Target, the PH domain of rcdII from Dictyostelium discoideum: KIVKEGWLKRKSISSSNQETLEKRYYEISTDGEMREYFDETKQIPTSQYINLDTCFQIDIVTDNPNHPGYSDIKLYIKTNSISPVEIITFSTSSNDCNDWKDTISSLMP

Starting antibody Fv: VH: QVKLQQSGAEFVKAGASVKLSCKTSGYNILLIFIHWVKQSPGQGLEWIGEIFILYELTNYNQKFKGKATLTVDKSSSTAYMHLNSLTSEDSAVYYCTSLDELDESWGQGTTVTVSS VL: DIELTQSPLSLPVSLGDQASISCTSSQSVLRKDGNNDVHWYLQKPGQSPKLLIYTASNLLSGVPDRFSGSGSGTDFTLKISRVEAADLGIYFCSQDAQKPITFGGGTKLEIK

Co-folded model of the target and the binder:
């Protein structure tokens, strides 16, 4: 079952060390899978997949000065004891941020 | 890459406490977990717990709750393990380790010897 | 807790022999993502343990290809095709599919 879906902007760092934002459609299922699609039709998934069972910390950076009206959601991911910590950062309107945070937090261990 | 340097051997009386240190250095040191592992005489390995340096987030093996306390001093990049109420069963070699396959590192171990 | 049982406890060999070490978990270590969270370490005399194989079958960079790991679910094997003196020591398996992280009891690889 899908518990939340919608658009988020995913932050990444280019080879020139610049932040980029890519708008993608996400769905979160009851089993803690967070999947990424190119658009809301969900016909073309990306290769990106996040298992929220492996997320051990979530941070909110409110009212990012580089993106007025937007807040960042940081997910700290560690698949197992020997994998490196990964940080996945999303940006969304500050009005929508808490609903995403609450949904993700409810599916973290 | 990540290097872990542990404090020297400890010789203490039963009932005392010790604080072991694990100085970390290297790239992105705030984004790693430091794990502590006990190696008992006879070679057994037991995971004591872990601490995520940036947020000082801890997880403990239930067996060691109340015995071990993990902390970190971010300004000196040093992780600590406090062992209280020592008994002869606490005599062991204690390791700190990153366990990370990209940056796997173990400290050299600290021998704790508890006398009655 | 997930218990790991290693076999044999002691494995005497001659240099050049093939060696095989078993690790059996009390519960499946297969994660939802398909990874088997069993890892193998070697502790040489007087040294700290060192990672050799992660997630059942992946050799850490710099580990000779005479080492291999296999298995799935609950049963895992480490093999050495031709034992060298540098391979002697105690081998441990570990799991981190669930906390607490646990280790097998060890297998001592030693000269006959």
């Amino acid at each position: 079952k899908i518990v939340k879906e919608g658009w988020l902007k995913r932050k990444s760092i280019s080879s020139s060390n610049q932040e980029t934002l890519e708008k993608r459609y996400y769905e979160i299922s009851t089993d803690g899978e967070m999947r990424e699609y190119f658009d809301e039709t969900k016909q073309i998934p990306t290769s990106q997949y996040i298992n929220l069972d492996t997320c051990f910390q979530i941070d909110i950076v409110t009212d990012n000065p580089n993106h007025p009206g937007y807040s960042d959601i940081k997910l700290y991911i560690k698949t197992n004891s020997i994998s490196p910590v990964e940080i996945i950062t999303f940006s969304t309107s500050s009005n929508d941020c808490n609903d995403w945070k609450d949904t993700i937090s409810s599916l973290m261990p | 890459q990540v290097k872990l340097q542990q404090s020297g051997a400890e010789f203490v009386k039963a009932g005392a406490s010790v604080k072991l240190s694990c100085k970390t250095s290297g790239y992105n040191i705030l984004l790693i977990f430091i794990h502590w592992v006990k190696q008992s005489p006879g070679q057994g390995l037991e995971w004591i717990g872990e601490i995520f340096i940036l947020y000082e987030l801890t997880n403990y093996n239930q067996k060691f709750k109340g015995k071990a306390t993990l902390t970190v001093d971010k300004s000196s990049s040093t992780a600590y393990m406090h062992l209280n109420s020592l008994t002869s069963e606490d005599s062991a070699v204690y390791y700190c380790t990153s366990l990370d396959e990209l940056d796997e590192s173990w400290g050299q171990g600290t021998t704790v010897t508890v006398s009655s | 807790d997930i218990e790991l049982t290693q076999s044999p406890l002691s494995l005497p060999v001659s240099l050049g022999d093939q060696a095989s070490i078993s690790c059996t978990s009390s519960q499946s270590v297969l994660r939802k993502d398909g990874n088997n969270d069993v890892h193998w370490y070697l502790q040489k005399p007087g040294q700290s343990p060192k990672l050799l194989i992660y997630t059942a079958s992946n050799l850490l960079s710099g580990v000779p290809d005479r080492f291999s790991g296999s298995g799935s679910g609950t049963d895992f094997t480490l093999k050495i095709s031709r034992v060298e003196a540098a391979d002697l020591g105690i081998y441990f398996c570990s799991q981190d599919a669930q906390k607490p992280i646990t280790f097998g009891g060890g297998t001592k690889l030693e000269i006959k």

The site on the target combines a strand surface (Asn51, Phe56, Gln57, Asp59, Tyr76, Lys78, Ile87), loop residues (Asp31, Thr79 to Ile82, Val85) and helical Asp53. Antibody residues are numbered sequentially along each chain. All structures and outcomes here are in silico predictions, reflecting a model's assessment of the interface rather than any measurement. Each round modifies the reference, the best design so far.

## Round 1

Light-chain asparagine 35 goes to threonine and threonine 55 to valine. Asn35 has no steady target contact, and Thr55 only grazes target Asn80 and Ile82.

Predicted affinity is essentially unchanged, and the reference stays. The replacements remain just as peripheral, which probably explains the indifference.

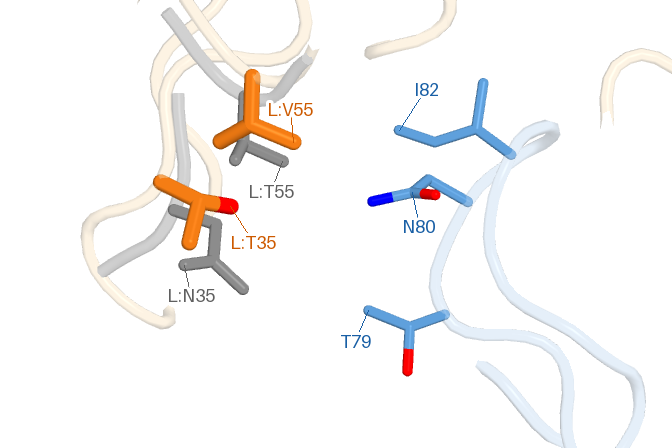
Light-chain threonine 55 to valine and asparagine 35 to threonine near target Thr79, Asn80 and Ile82, with old side chains gray, new ones orange and the target blue. Throughout, dashed lines are the polar contacts of just the one model drawn; some don't hold up in repeat predictions, and the text doesn't count them.

## Round 2

Heavy-chain leucine 54 goes to isoleucine and tyrosine 55 to glutamate. Leu54 brushes target Tyr76. Tyr55 lies against target Gln57, Asp59 and Tyr76, hydrogen-bonding to the last two.

The pair is predicted to diminish binding sharply and is dropped. The variant cannot be placed reliably. Glutamate would remove a ring and put negative charge beside target Asp59, a plausible but untested cause.

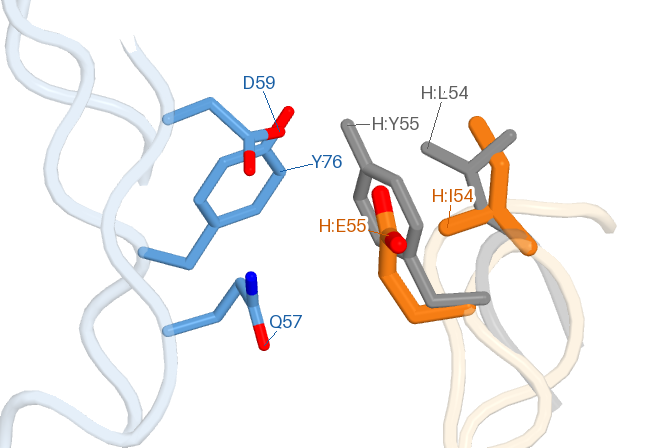
Heavy-chain tyrosine 55 to glutamate and leucine 54 to isoleucine, with target Gln57, Asp59 and Tyr76.

## Round 3

Heavy-chain phenylalanine 52 goes to histidine, and light-chain aspartate 37 to glycine. Phe52 rests on target Phe56 and Tyr76, while Asp37 hydrogen-bonds to target Asn80.

Predicted affinity decreases, so the reference stands. The binding geometry becomes uncertain. A more polar ring may suit the aromatic patch poorly, and glycine cannot make the side-chain bond, so either could be responsible.

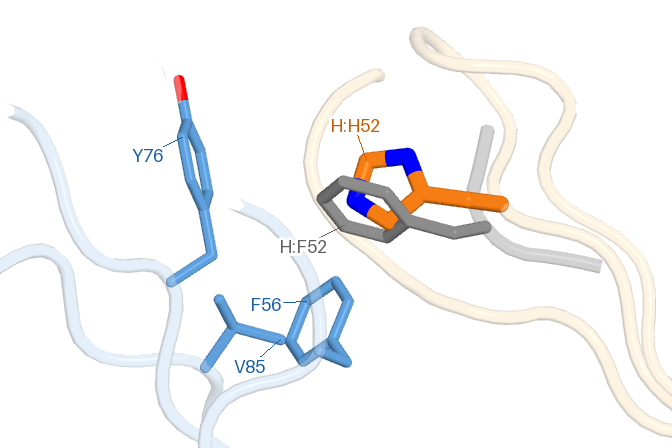
Heavy-chain phenylalanine 52 to histidine, overlaid on the reference pose, with target Phe56, Tyr76 and Val85.

## Round 4

Heavy-chain glutamate 104, a CDR-H3 residue with no stable target contact, goes to glycine.

This is predicted to boost binding, and the variant becomes the reference. Gly104 also stays clear of the target, and light-chain Asp37 loses its packing against target Asn80. Contacts do not explain the gain, though altered loop flexibility or charge might.

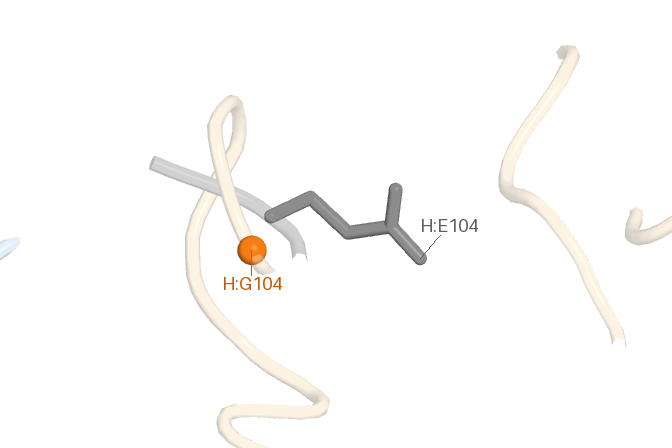
Heavy-chain glutamate 104 to glycine, with no target residue close enough to draw.

## Round 5

Heavy-chain tyrosine 55 goes to phenylalanine and glutamate 101 to lysine. In the reference, Tyr55 covers target Gln57, Asp59 and Tyr76 and hydrogen-bonds to Asp59. Glu101 skims target Ile82.

Predicted affinity increases, and both mutations carry forward. Phe55 keeps the packing without the hydrogen bond, Lys101 settles against Ile82, and heavy-chain Leu54 now packs against Tyr76. The hydroxyl appears dispensable, but the credit cannot be divided.

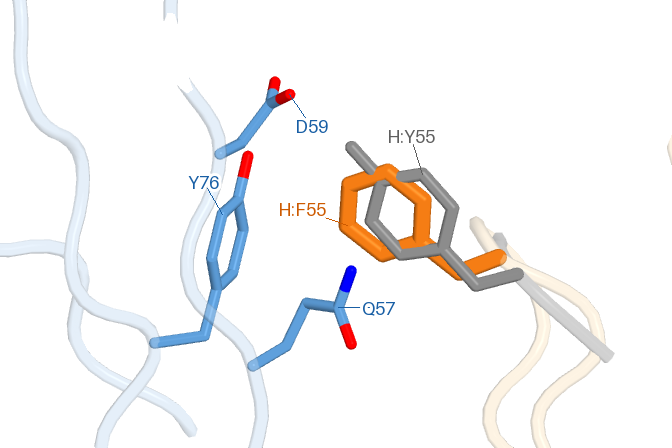
Heavy-chain tyrosine 55 to phenylalanine, with target Gln57, Asp59 and Tyr76.

## Round 6

Heavy-chain aspartate 100 goes to asparagine and lysine 101 to tyrosine. Asp100 lightly touches target Ser81 and Ile82, and Lys101 leans on Ile82.

The result is a predicted loss, and neither is kept. Both new residues pack against target Ile82, Ser83 and Pro84, and Tyr101 forms a backbone-to-backbone hydrogen bond with Ile82. The broader contact does not account for the decline.

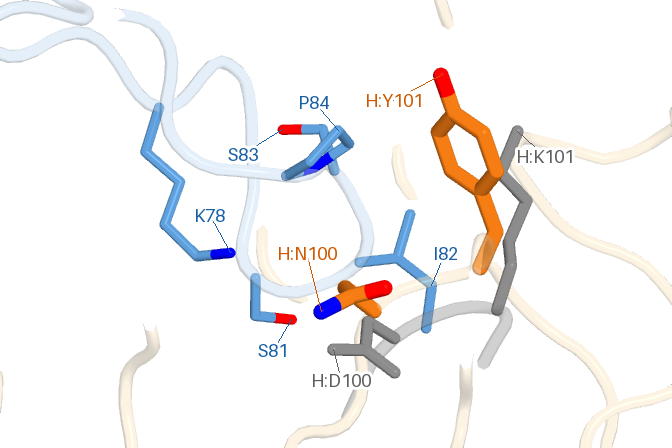
Heavy-chain aspartate 100 to asparagine and lysine 101 to tyrosine, with target Lys78 and Ser81 to Pro84.

## Round 7

Heavy-chain leucine 31 goes to arginine and leucine 99 to aspartate. The leucines sit against target Ile87 and Ser81, respectively.

A large predicted loss leaves the reference in place. Arg31 still reaches Ile87, and Asp99 forms a salt bridge with target Lys78, while light-chain Asp37 loses its bond to target Asn80. Partly burying new charges may cost more than the salt bridge repays.

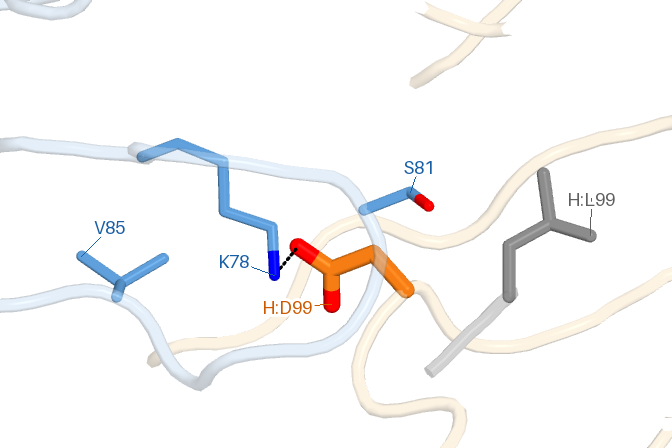
Heavy-chain leucine 99 to aspartate, with target Lys78, Ser81 and Val85.

## Round 8

Heavy-chain lysine 101, which contacts target Ile82, goes to isoleucine. Light-chain arginine 31, which packs against target Thr79 and hydrogen-bonds to its backbone, goes to lysine.

Predicted binding holds about level, and the reference is retained. Ile101 packs against Ile82 and bonds to it through the backbone, while Lys31 keeps the Thr79 bond without the packing. Both look tolerated, unless their effects cancel.

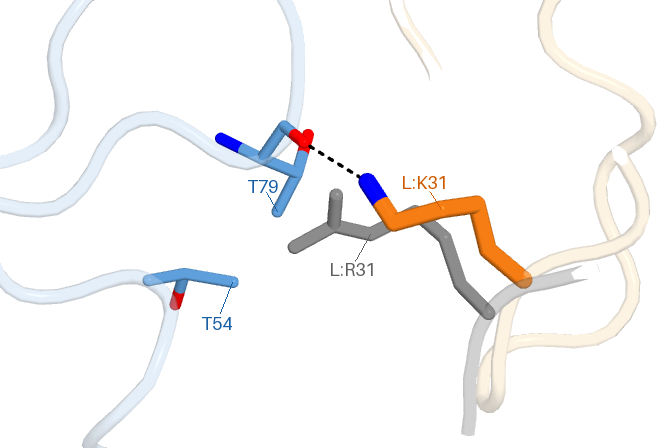
Light-chain arginine 31 to lysine, with target Thr54 and Thr79.

## Round 9

Heavy-chain lysine 101, lying against target Ile82, goes to tyrosine alone.

Predicted affinity decreases, and the mutation is discarded. Tyr101 again spans target Ile82 to Pro84, but heavy-chain Phe55 loses contact with target Asp59. The bulky ring may shift the antibody's seating in a way lysine and isoleucine do not.

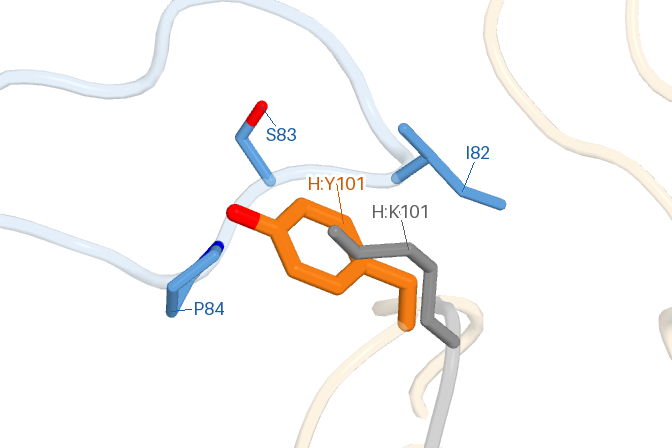
Heavy-chain lysine 101 to tyrosine, with target Ile82, Ser83 and Pro84.

## Round 10

Heavy-chain aspartate 100, at the fringe of target Ser81 and Ile82, goes to asparagine alone.

The mutation is predicted to diminish binding and is set aside. Asn100 only grazes target Ser81 to Pro84, and heavy-chain Leu102 gains contact with Pro84. These contacts offer no explanation, but each mutation from round 6 is now a predicted loss by itself.

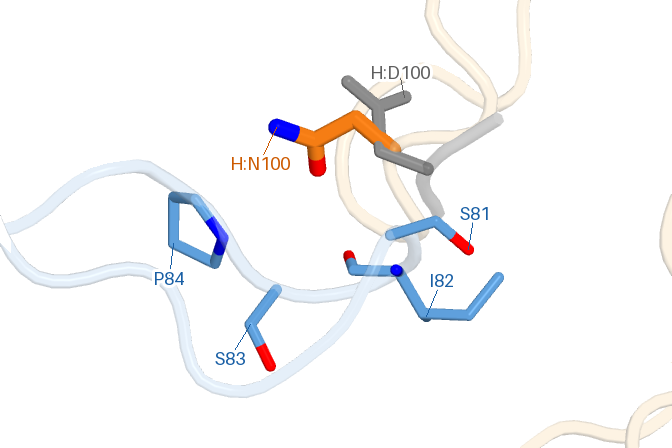
Heavy-chain aspartate 100 to asparagine, with target Ser81 to Pro84.

## Round 11

Heavy-chain leucine 31 goes to lysine, and light-chain arginine 31 to tyrosine. The leucine contacts target Ile87, and the arginine bonds to the backbone of target Thr79.

The reference stays, as predicted affinity decreases. Lys31 remains on Ile87, while Tyr31 leaves Thr79 to hydrogen-bond with target Asp53 and rest on Thr54. Either the charge beside Ile87 or the lost backbone bond could matter.

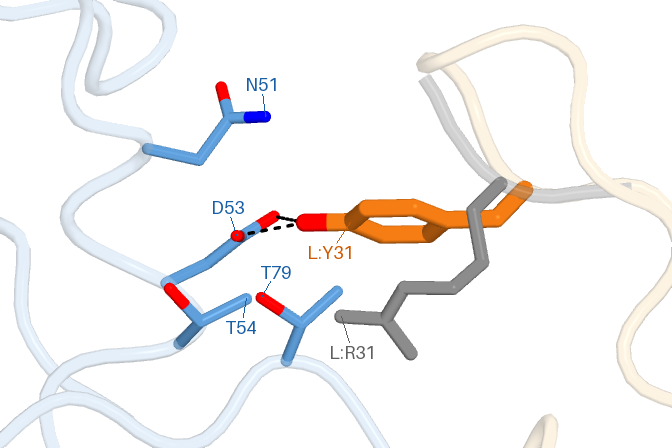
Light-chain arginine 31 to tyrosine, with target Asn51, Asp53, Thr54 and Thr79.

## Round 12

Heavy-chain phenylalanine 33 and phenylalanine 52 each go to leucine. Both rings contact target Phe56 and Val85, with Phe33 also reaching Lys78 and Phe52 reaching Tyr76.

Predicted affinity decreases steeply, and the pair is rejected. No dependable model of the complex emerges. Leucine is still hydrophobic, so the patch probably needs the size and flat shape of at least one ring.

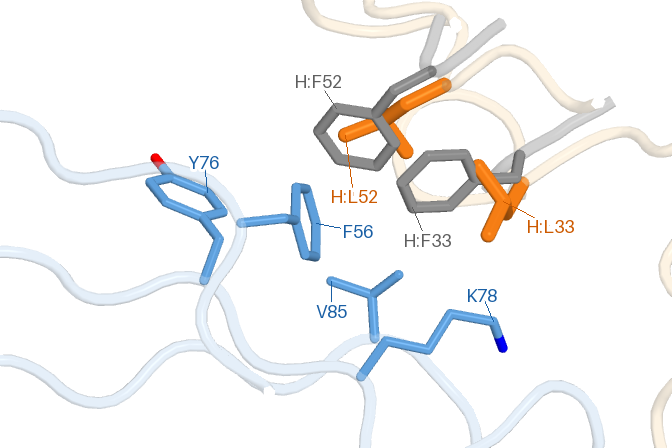
Heavy-chain phenylalanine 33 and phenylalanine 52 to leucine, with target Phe56, Tyr76, Lys78 and Val85.

## Round 13

Heavy-chain leucine 31, the partner of target Ile87, goes to arginine alone.

This gives a predicted loss and is not kept. Arg31 maintains the contact, but a charged side chain is probably a poorer match for isoleucine. The loss is smaller than in round 7, suggesting that Asp99 adds to the harm there.

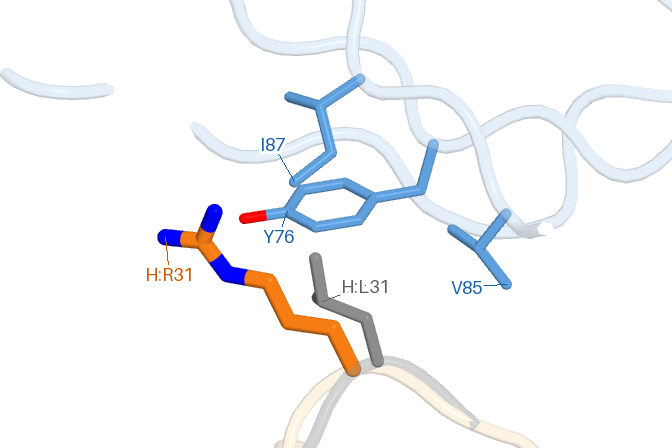
Heavy-chain leucine 31 to arginine, with target Tyr76, Val85 and Ile87.

## Round 14

Heavy-chain leucine 31 goes to glycine and leucine 57 to asparagine. Leu31 covers target Ile87, and Leu57 lies on target Phe56 and Gln57.

Together they are predicted to diminish binding, so both leucines stay. Gly31 merely brushes target Val85, and Asn57 trades its packing for a hydrogen bond to Gln57. That bond probably cannot repay the lost nonpolar contact.

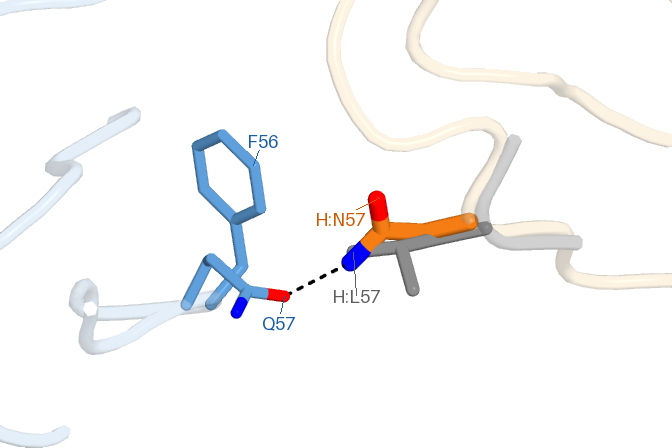
Heavy-chain leucine 57 to asparagine, with target Phe56 and Gln57.

## Round 15

Heavy-chain phenylalanine 33, nestled against target Phe56, Lys78 and Val85, goes to tyrosine.

Predicted affinity decreases, and phenylalanine is retained. Tyr33 keeps Phe56 and Lys78 but loses Val85, and heavy-chain Leu54 slips off target Tyr76. The hydroxyl gains no bond to the target and may crowd a snug fit.

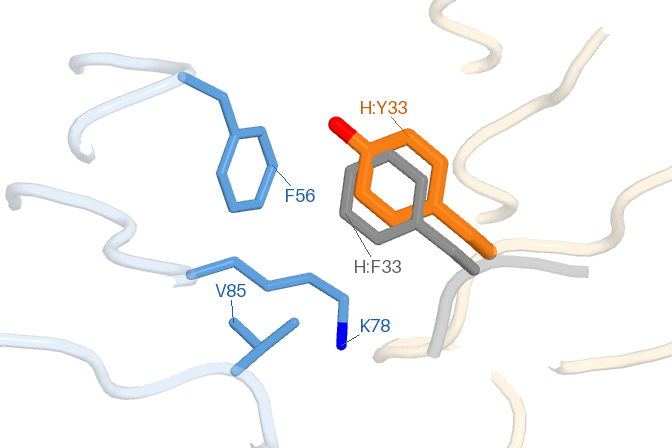
Heavy-chain phenylalanine 33 to tyrosine, with target Phe56, Lys78 and Val85.

## Round 16

Heavy-chain leucine 99 goes to phenylalanine, and light-chain arginine 31 to lysine. Leu99 contacts target Ser81, while Arg31 packs against target Thr79 and bonds to its backbone.

The pair brings a predicted gain and becomes the reference. Phe99 stays on Ser81, and Lys31 keeps only the hydrogen bond. Since Lys31 also appears in the neutral round 8, the larger ring is the likelier contributor, though neither is tested alone.

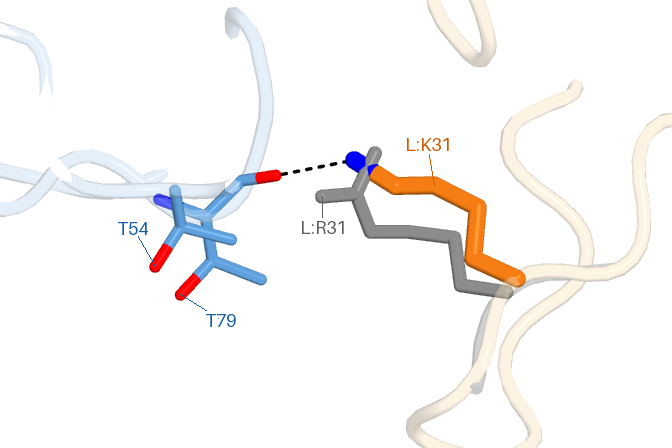
Light-chain arginine 31 to lysine, with target Thr54 and Thr79.

## The resulting design

The best design overall comes from round 16: VH: QVKLQQSGAEFVKAGASVKLSCKTSGYNILLIFIHWVKQSPGQGLEWIGEIFILFELTNYNQKFKGKATLTVDKSSSTAYMHLNSLTSEDSAVYYCTSFDKLDGSWGQGTTVTVSS VL: DIELTQSPLSLPVSLGDQASISCTSSQSVLKKDGNNDVHWYLQKPGQSPKLLIYTASNLLSGVPDRFSGSGSGTDFTLKISRVEAADLGIYFCSQDAQKPITFGGGTKLEIK

It carries heavy-chain Phe55, Phe99, Lys101 and Gly104, plus light-chain Lys31. Its predicted binding is far better than the starting antibody's, with moderate confidence in the modelled interface.

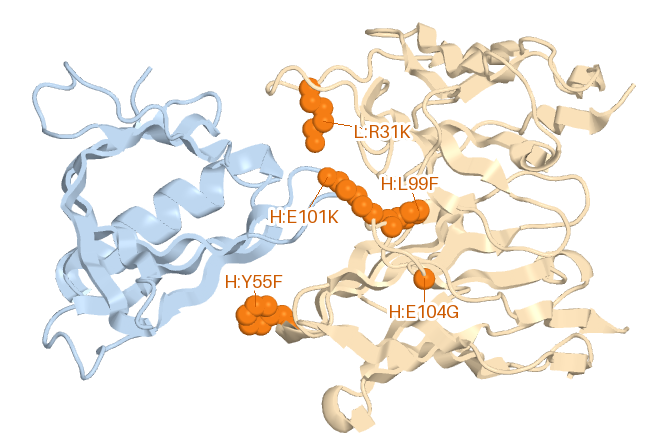
The final complex, with the target pale blue, the antibody pale orange and side chains that differ from the start as orange spheres.

## What the target wants

The predictions favor nonpolar heavy-chain residues over the target's strands: Phe33 and Phe52 around Phe56 and Val85, a ring at position 55 against Gln57 and Tyr76, Leu57 on Phe56 and Gln57, and Leu31 on Ile87. In CDR-H3 they favor a large hydrophobic residue at 99 against target Ser81, aspartate at 100, lysine or perhaps isoleucine at 101, and glycine at 104.

The light chain supplies the modelled polar contacts. Lysine or arginine at 31 bonds to the backbone of target Thr79, Lys32 pairs with target Asp53, Asp37 bonds to target Asn80, and Asp96 to target Ser81. Light-chain His39 and Tyr54 pack against target Ile82. Of these positions, only 31 and 37 are varied.

The predictions disfavor charge at heavy-chain 31, 55 or 99, tyrosine at heavy-chain 33 or 101, and shrinking the central phenylalanines, although some of that evidence comes from paired mutations. A new hydrogen bond, salt bridge or wider footprint is not by itself a sign of better predicted binding here.